Reading a nanobody interface with ASC-1

An aspartate on a strand of the target, the ASC-1 transcription coactivator, sits among hydrogen bonds from the starting nanobody's CDR2 loop, while CDR3 lies across a mix of acidic and basic side chains.

Target: MTIHEIKLDRKWFDRVANGTKRVEIRRADRDYQIGDQLVMREYEITILADRYTEREVTVDVTHVLYNVPGLSADYVALSISNPRVDEPGESATTEGDSQ

Starting nanobody: EVQLVESGGGVVQPGGSLRLSCAASGFTSFSGRMFWYRQAAGIERELIASISYSGNAAYVDSVKGRFTISRDNSENTMYLQMNSLRAEDTGLYYCAKWRRIIVPPPPGDSVPGKVWGQGTLVTVSS

Predicted starting complex, target first:
């Protein structure tokens, strides 16, 4: 089992965190395997910098799909499950308590 | 910005225990995920454990059940409790923390850019 630290664009964070987005399309720049974990750090891209927020979500990789029509050979599709959200304050997550 | 200083390393017999500390200093927030890495002679640094700001821990298989990571956000300190130590645990132990702003934006999906401590030496020998 390997733990991969990757960034997650804030526009997708809530959907990964609530389980709605169950696939990650990622560059095949490392050896993703079933049973690995993704620690995804929420970020906001600007012209000058990547600016990270205090939110992160961890998911399990349940499948790795590659070399299929419609997916560039440089990319894999990762099936993900079991999101575990982590953030510093409670007020920002009140809407997420029902999960 | 944030400086990280490890302490608690030393010489211990196999089966023994050590508790490492990583104190953060500076005027910025202690927030963000923190990490313990180790480096044995002639080997690249390897991640062994990490902990989120809210206390969610992750471990590599080689240390699960023997090492416990924790943090005290009110004291800006992270800890590594190491039990059942073995000779292969010998090495230089580093704490690290995610940077909050990365300039320029790095390519790819990786979360690069950590603040690193100087390391504390752990020697397990009989």
């Amino acid at each position: 089992m390997t733990i991969h630290e990757i960034k997650l664009d804030r526009k997708w964070f809530d959907r990964v965190a609530n389980g709605t987005k169950r696939v990650e399309i990622r560059r095949a720049d490392r050896d993703y395997q079933i049973g690995d974990q993704l620690v995804m750090r929420e970020y906001e891209i600007t012209i000058l910098a990547d600016r990270y927020t205090e939110r992160e979500v961890t998911v399990d990789v349940t499948h790795v799909l590659y070399n299929v029509p419609g997916l560039s050979a440089d990319y894999v599709a990762l099936s993900i499950s079991n999101p575990r959200v982590d953030e510093p304050g409670e007020s920002a997550t009140t809407e997420g308590d029902s999960q | 910005e944030v400086q990280l200083v490890e302490s608690g390393g030393g010489v211990v017999q196999p089966g023994g225990s050590l508790r490492l500390s990583c104190a953060a200093s500076g005027f910025t927030s202690f927030s963000g995920r923190m990490f313990w890495y180790r480096q044995a002679a002639g080997i690249e640094r390897e991640l062994i454990a990490s902990i989120s700001y809210s206390g969610n821990a992750a471990y590599v298989d080689s240390v699960k059940g023997r090492f416990t990571i924790s943090r005290d956000n009110s004291e800006n300190t992270m800890y590594l409790q190491m039990n059942s130590l073995r000779a292969e645990d010998t090495g230089l132990y580093y704490c690290a923390k995610w940077r909050r702003i990365i300039v320029p934006p790095p390519p790819g999906d990786s979360v690069p850019g950590k603040v690193w401590g100087q390391g504390t030496l752990v020697t397990v020998s009989s």

Every structure and binding effect described here is computed, not measured. Numbering runs sequentially along each chain, not by an antibody scheme, and residues belong to the nanobody unless marked as the target's. Each mutant is made from and compared with the incumbent, the best design so far.

1. Problem: Does predicted binding survive R100P intact? Solution: Yes, about intact, and the incumbent stays. In CDR3, R100 pairs backbones with target Y52 and forms a salt bridge with target E54. Proline gives up both and the pose shifts, suggesting that neither is essential.

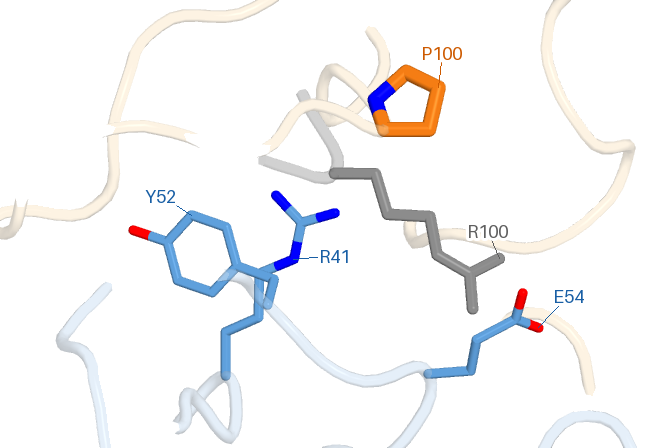
R100P beside target R41, Y52 and E54, with the old side chain gray, the new one orange and target residues blue. Each close-up shows one of several predicted models, with close polar atoms joined by dashes; the description keeps to bonds found in a majority of the models.

2. Problem: Is R33N+S54N deleterious to modelled binding? Solution: Yes, severely. R33 in CDR1 rests on target V39 and pairs with target E56, while S54 in CDR2 hydrogen-bonds to target D86. The mutant cannot be placed reliably. Losing the positive charge may matter, but the mutations are not separated.

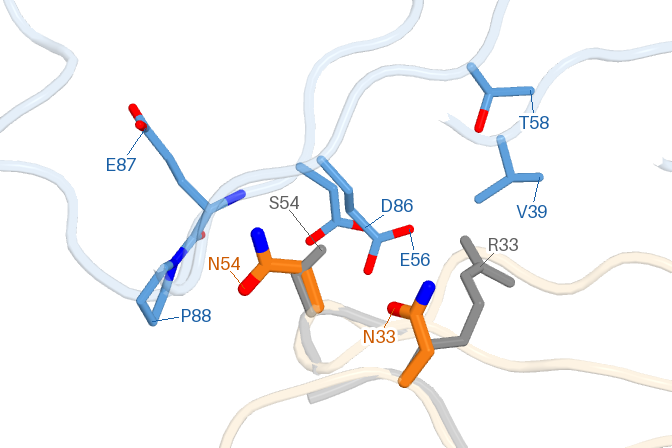
R33N+S54N overlaid on the earlier pose, near target V39, E56 and D86.

3. Problem: What binding outcome is expected for R33H+D109Y? Solution: Likely much impaired, with no dependable pose. Histidine is shorter than arginine and mostly neutral, and tyrosine removes the CDR3 charge that pairs with target R26. Either loss could contribute.

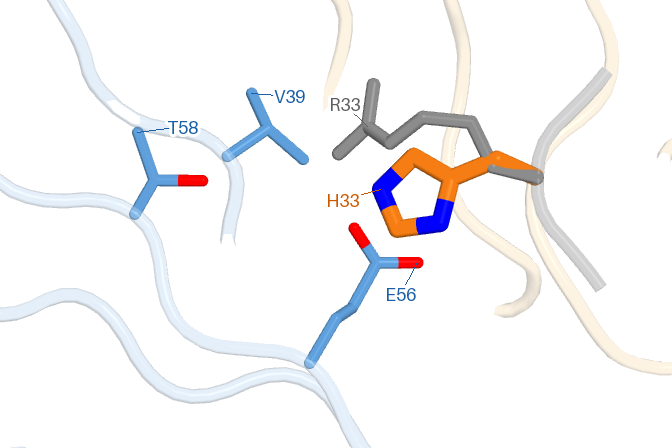
R33H overlaid on the earlier pose, near target V39, E56 and T58.

4. Problem: Does predicted binding survive W98S+I101G? Solution: No, it weakens, and the pose is uncertain. In CDR3, W98 hydrogen-bonds to target E5 and covers target V39, R41 and E56, while I101 meets target R51. Such small replacements probably cannot fill these spaces.

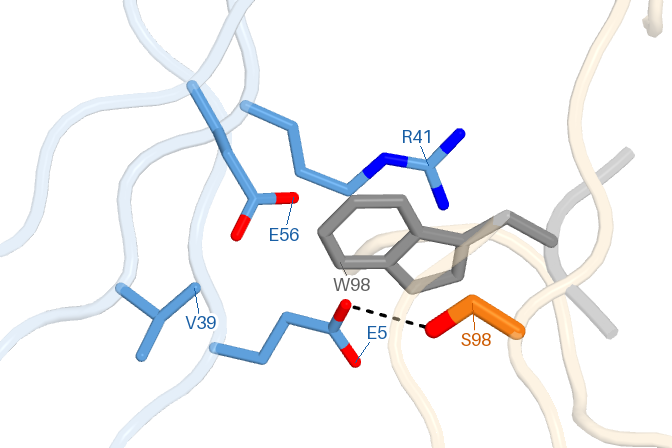
W98S with target E5, V39, R41 and E56.

5. Problem: Is V111Y deleterious to modelled binding? Solution: No, it is roughly neutral and is not kept. This CDR3 valine touches target E5, I6 and R41; tyrosine retains only the glutamate contact, so the position seems to have some latitude.

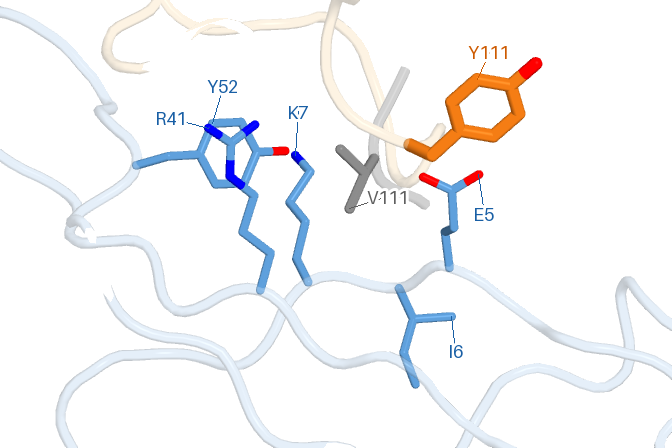
V111Y with target E5, I6 and R41.

6. Problem: What binding outcome is expected for R33K? Solution: Likely impaired. Lysine keeps the charge yet yields no trustworthy pose. Arginine's reach and flat guanidinium group may be what lets it engage target V39 and E56 together.

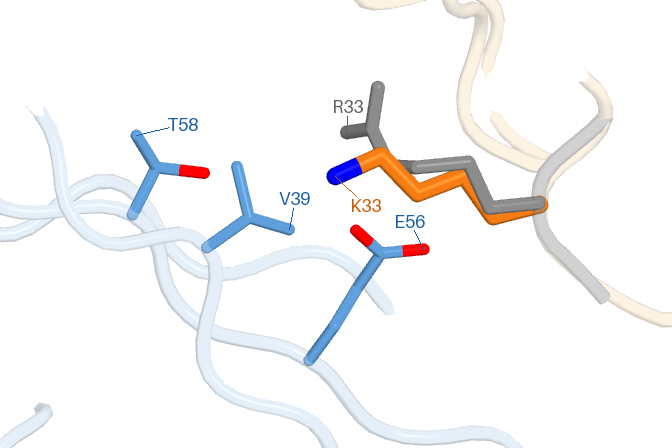
R33K overlaid on the earlier pose, near target V39 and E56.

7. Problem: Does predicted binding survive S31Y+S52G? Solution: Yes, and it improves greatly; both mutations enter the incumbent. In CDR1, Y31 exchanges serine's hydrogen bond to target E54 for packing against target E54 and P88. In CDR2, G52 surrenders a hydrogen bond to target D86, as does the S54 side chain, but in the shifted pose that aspartate gains a salt bridge from R33 and a backbone hydrogen bond from G55. Added ring surface and freed space may both help.

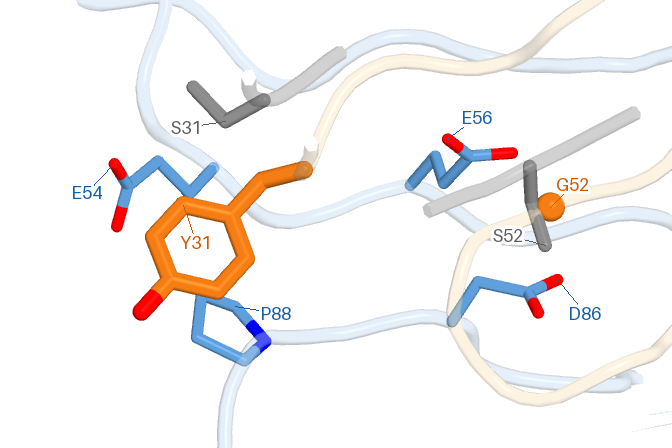
S31Y+S52G with target E54, E56, D86 and P88.

8. Problem: Is Y31F deleterious to modelled binding? Solution: Yes, severely, and no reliable pose emerges. Only a hydroxyl disappears from the ring lying against target E54 and P88. Its polarity may suit this acidic patch, but the contacts do not explain so large a loss.

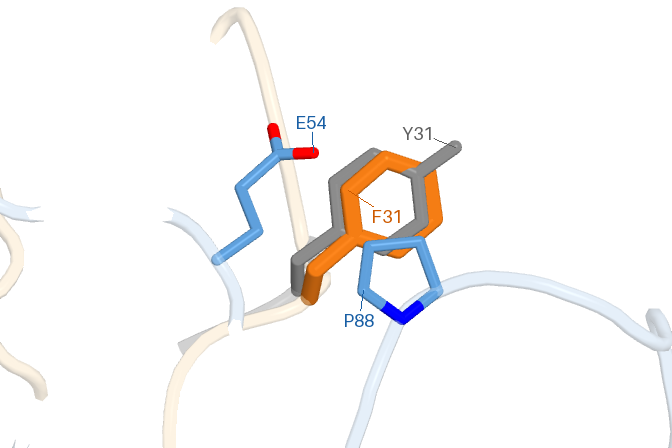
Y31F overlaid on the earlier pose, near target E54 and P88.

9. Problem: What binding outcome is expected for V103S+D109S? Solution: Likely impaired. V103 in CDR3 only grazes the target, whereas D109 pairs its charge with target R26 and its backbone with target K7. Neither serine holds a contact, and the pose moves. Losing D109 is the likelier cause, though it is not isolated.

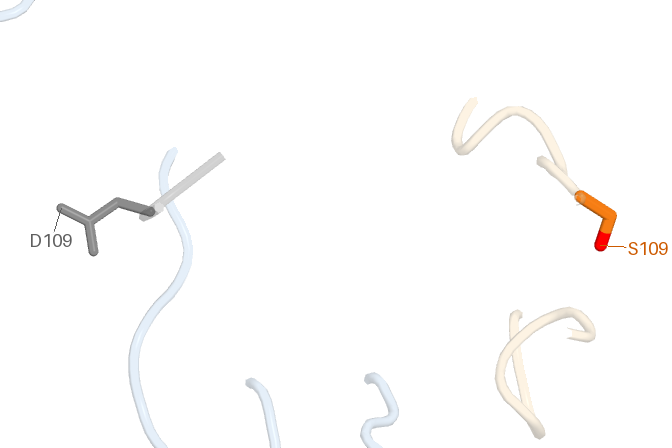
D109S, with the old binder overlaid on the new pose.

10. Problem: Does predicted binding survive G52Y+G55S? Solution: No, it weakens sharply, leaving the pose unresolved. Both glycines lie by target D86, which G55 bonds through its backbone. Side chains here may crowd the aspartate or distort CDR2.

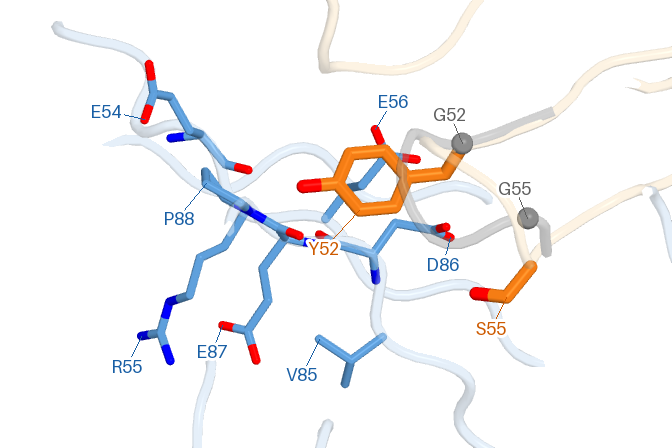
G52Y+G55S overlaid on the earlier pose, near target E56 and D86.

11. Problem: Is N56W+I101W deleterious to modelled binding? Solution: Yes, strongly. N56 in CDR2 hydrogen-bonds to target V85 and D86. Tryptophan still packs there but makes none of those bonds, and R33 loses its bridge to target D86. Position 101 stays marginal, so the damage probably centres on CDR2.

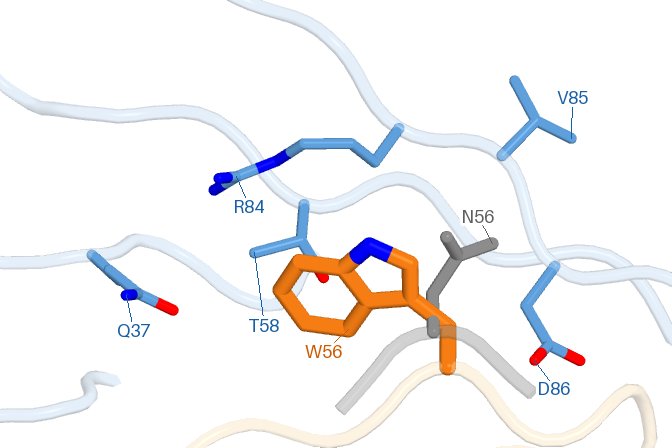
N56W with target T58, R84, V85 and D86.

12. Problem: What binding outcome is expected for G108Q+K114Y? Solution: Likely much impaired, without a credible pose. In CDR3, the G108 backbone bonds to target K7, and K114 forms a salt bridge with target E5. Glutamine may strain the loop, and tyrosine cannot supply the charge.

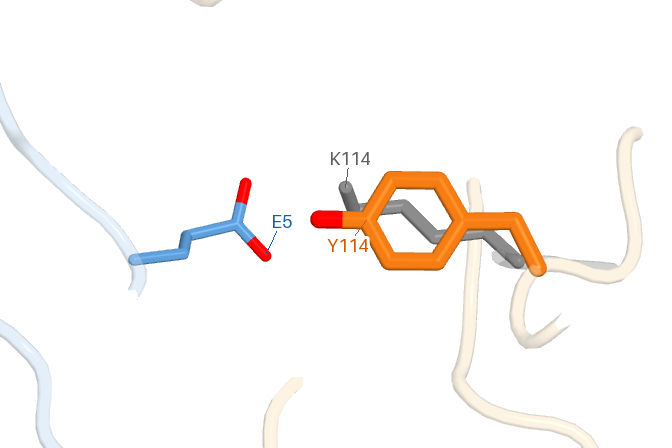
K114Y overlaid on the earlier pose, near target E5.

13. Problem: Does predicted binding survive A58L+R100G? Solution: Yes, and it improves; both are carried forward. In CDR2, leucine keeps alanine's contact with target I3 and also reaches target T58. R100 by now only brushes target R41, as does glycine. The extra packing plausibly outweighs hydrogen bonds lost by Y37 and D61, although either mutation could be responsible.

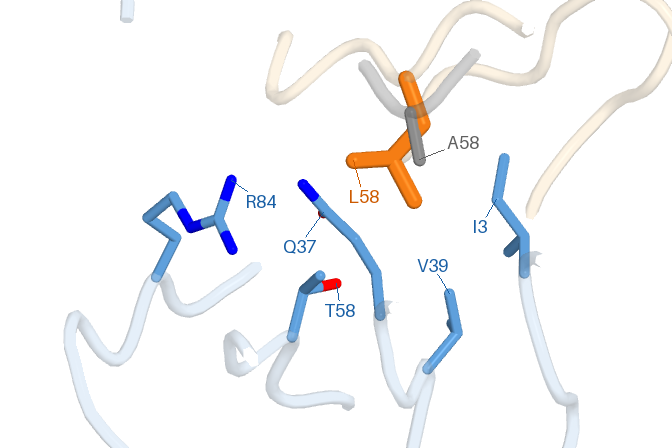
A58L with target I3, V39 and T58.

14. Problem: Is P112G deleterious to modelled binding? Solution: No, it is advantageous and joins the incumbent. This CDR3 position largely releases target Y52, but P105 gains packing against target K7, R51 and Y52. A more flexible backbone may let the loop settle closer.

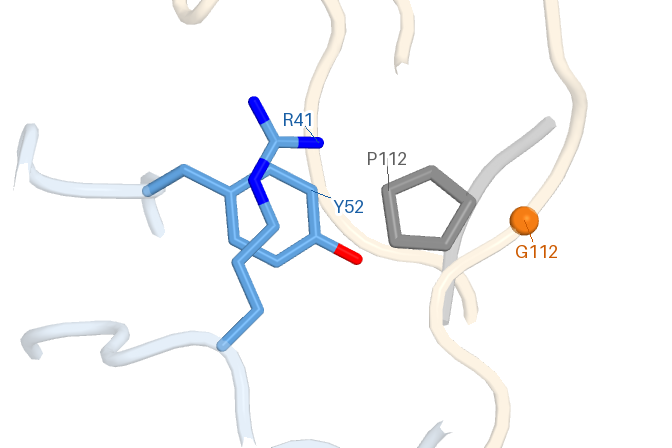
P112G with target R41 and Y52.

15. Problem: What binding outcome is expected for Y59F? Solution: Likely comparable, so the incumbent stands. Y59 in CDR2 skims target M1 and I3. Phenylalanine instead meets target D97 and S98, near the chain's end, apparently to little benefit.

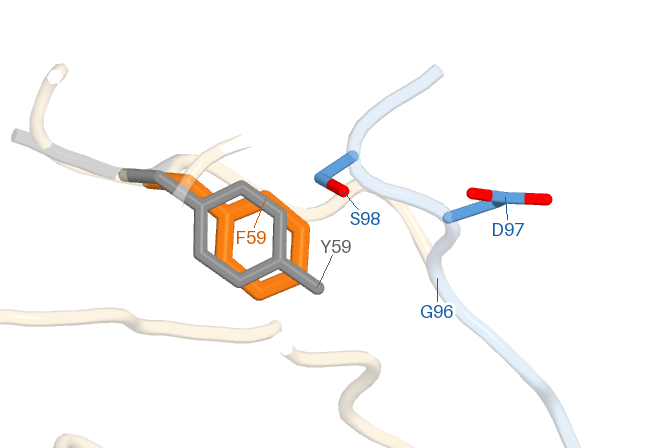
Y59F with target G96, D97 and S98.

16. Problem: Does predicted binding survive G52N+V111T? Solution: No, it weakens greatly. N52 presses against target D86, the pose shifts, and R33 loses its bridge to that aspartate. T111 lets go of target E5, I6, R41 and Y52. Crowding in CDR2 or added polarity in CDR3 could be at fault.

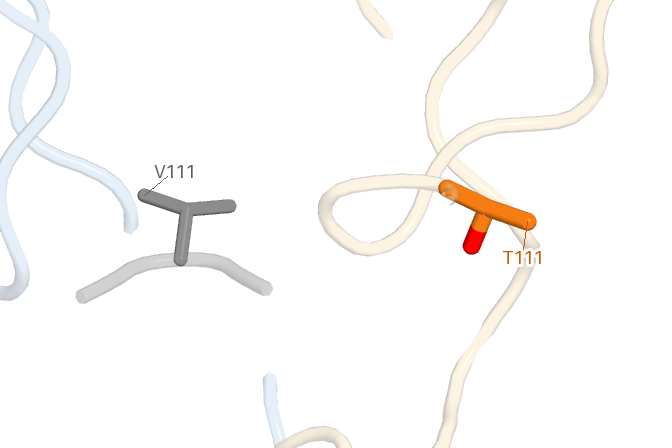
V111T, with the old binder overlaid on the new pose.

17. Problem: Is W98Y+G112S deleterious to modelled binding? Solution: Yes. Y98 still hydrogen-bonds to target E5, but its packing shrinks to target R41 alone, and S112 makes no lasting contact. The smaller ring may cover too little, or serine may restrict the loop.

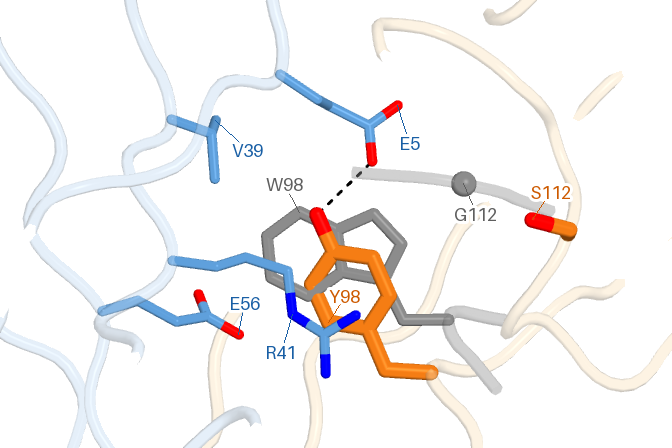
W98Y+G112S with target E5, V39, R41 and E56.

18. Problem: What binding outcome is expected for D109Y? Solution: Likely impaired. The salt bridge to target R26 and backbone pairing with target K7 vanish, and P105 loses much of its packing. This single mutation suggests that aspartate anchors the surrounding loop.

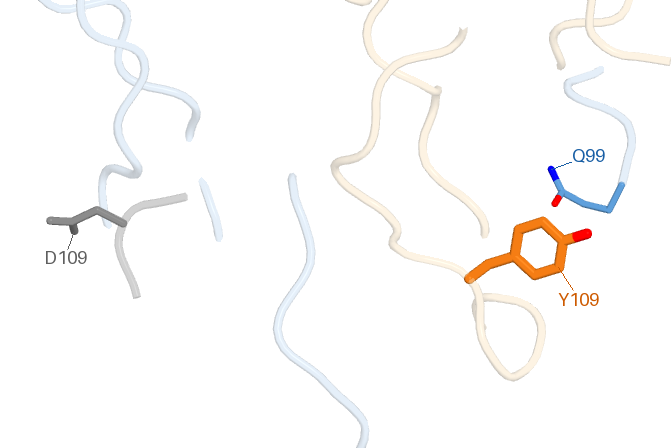
D109Y near target Q99, with the old binder overlaid on the new pose.

The best design carries S31Y+S52G+A58L+R100G+P112G and is predicted to bind far better than the start.

Final nanobody: EVQLVESGGGVVQPGGSLRLSCAASGFTSFYGRMFWYRQAAGIERELIASIGYSGNALYVDSVKGRFTISRDNSENTMYLQMNSLRAEDTGLYYCAKWRGIIVPPPPGDSVGGKVWGQGTLVTVSS

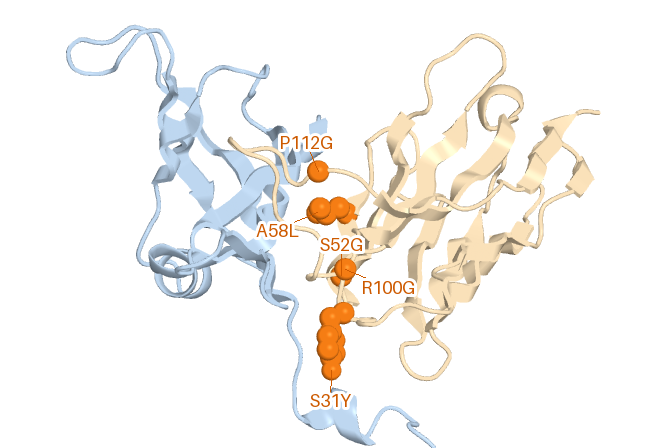
The final complex, with the target pale blue, the binder pale orange and side chains that differ from the start as orange spheres.

The predictions favor a binder that surrounds target D86 with arginine at 33, asparagine at 56 and backbone hydrogen bonds from a CDR2 with glycines at 52 and 55. Nearby they favor tyrosine at 31, hydroxyl included, against target E54 and P88, and probably leucine at 58 against target I3 and T58. In CDR3 they favor a broad tryptophan at 98 and a positive lysine at 114 by target E5, aspartate at 109 facing target R26, and flexible glycine at 112. The preferences at 31, 33, 109 and 112 are backed by single mutations; the others are inferred from pairs.

Positions 59, 100 and 111 tolerate some change. The changes to avoid, by these predictions, are added bulk beside target D86, loss of the charges at 33, 109 or 114, and even the seemingly mild swaps R33K and Y31F.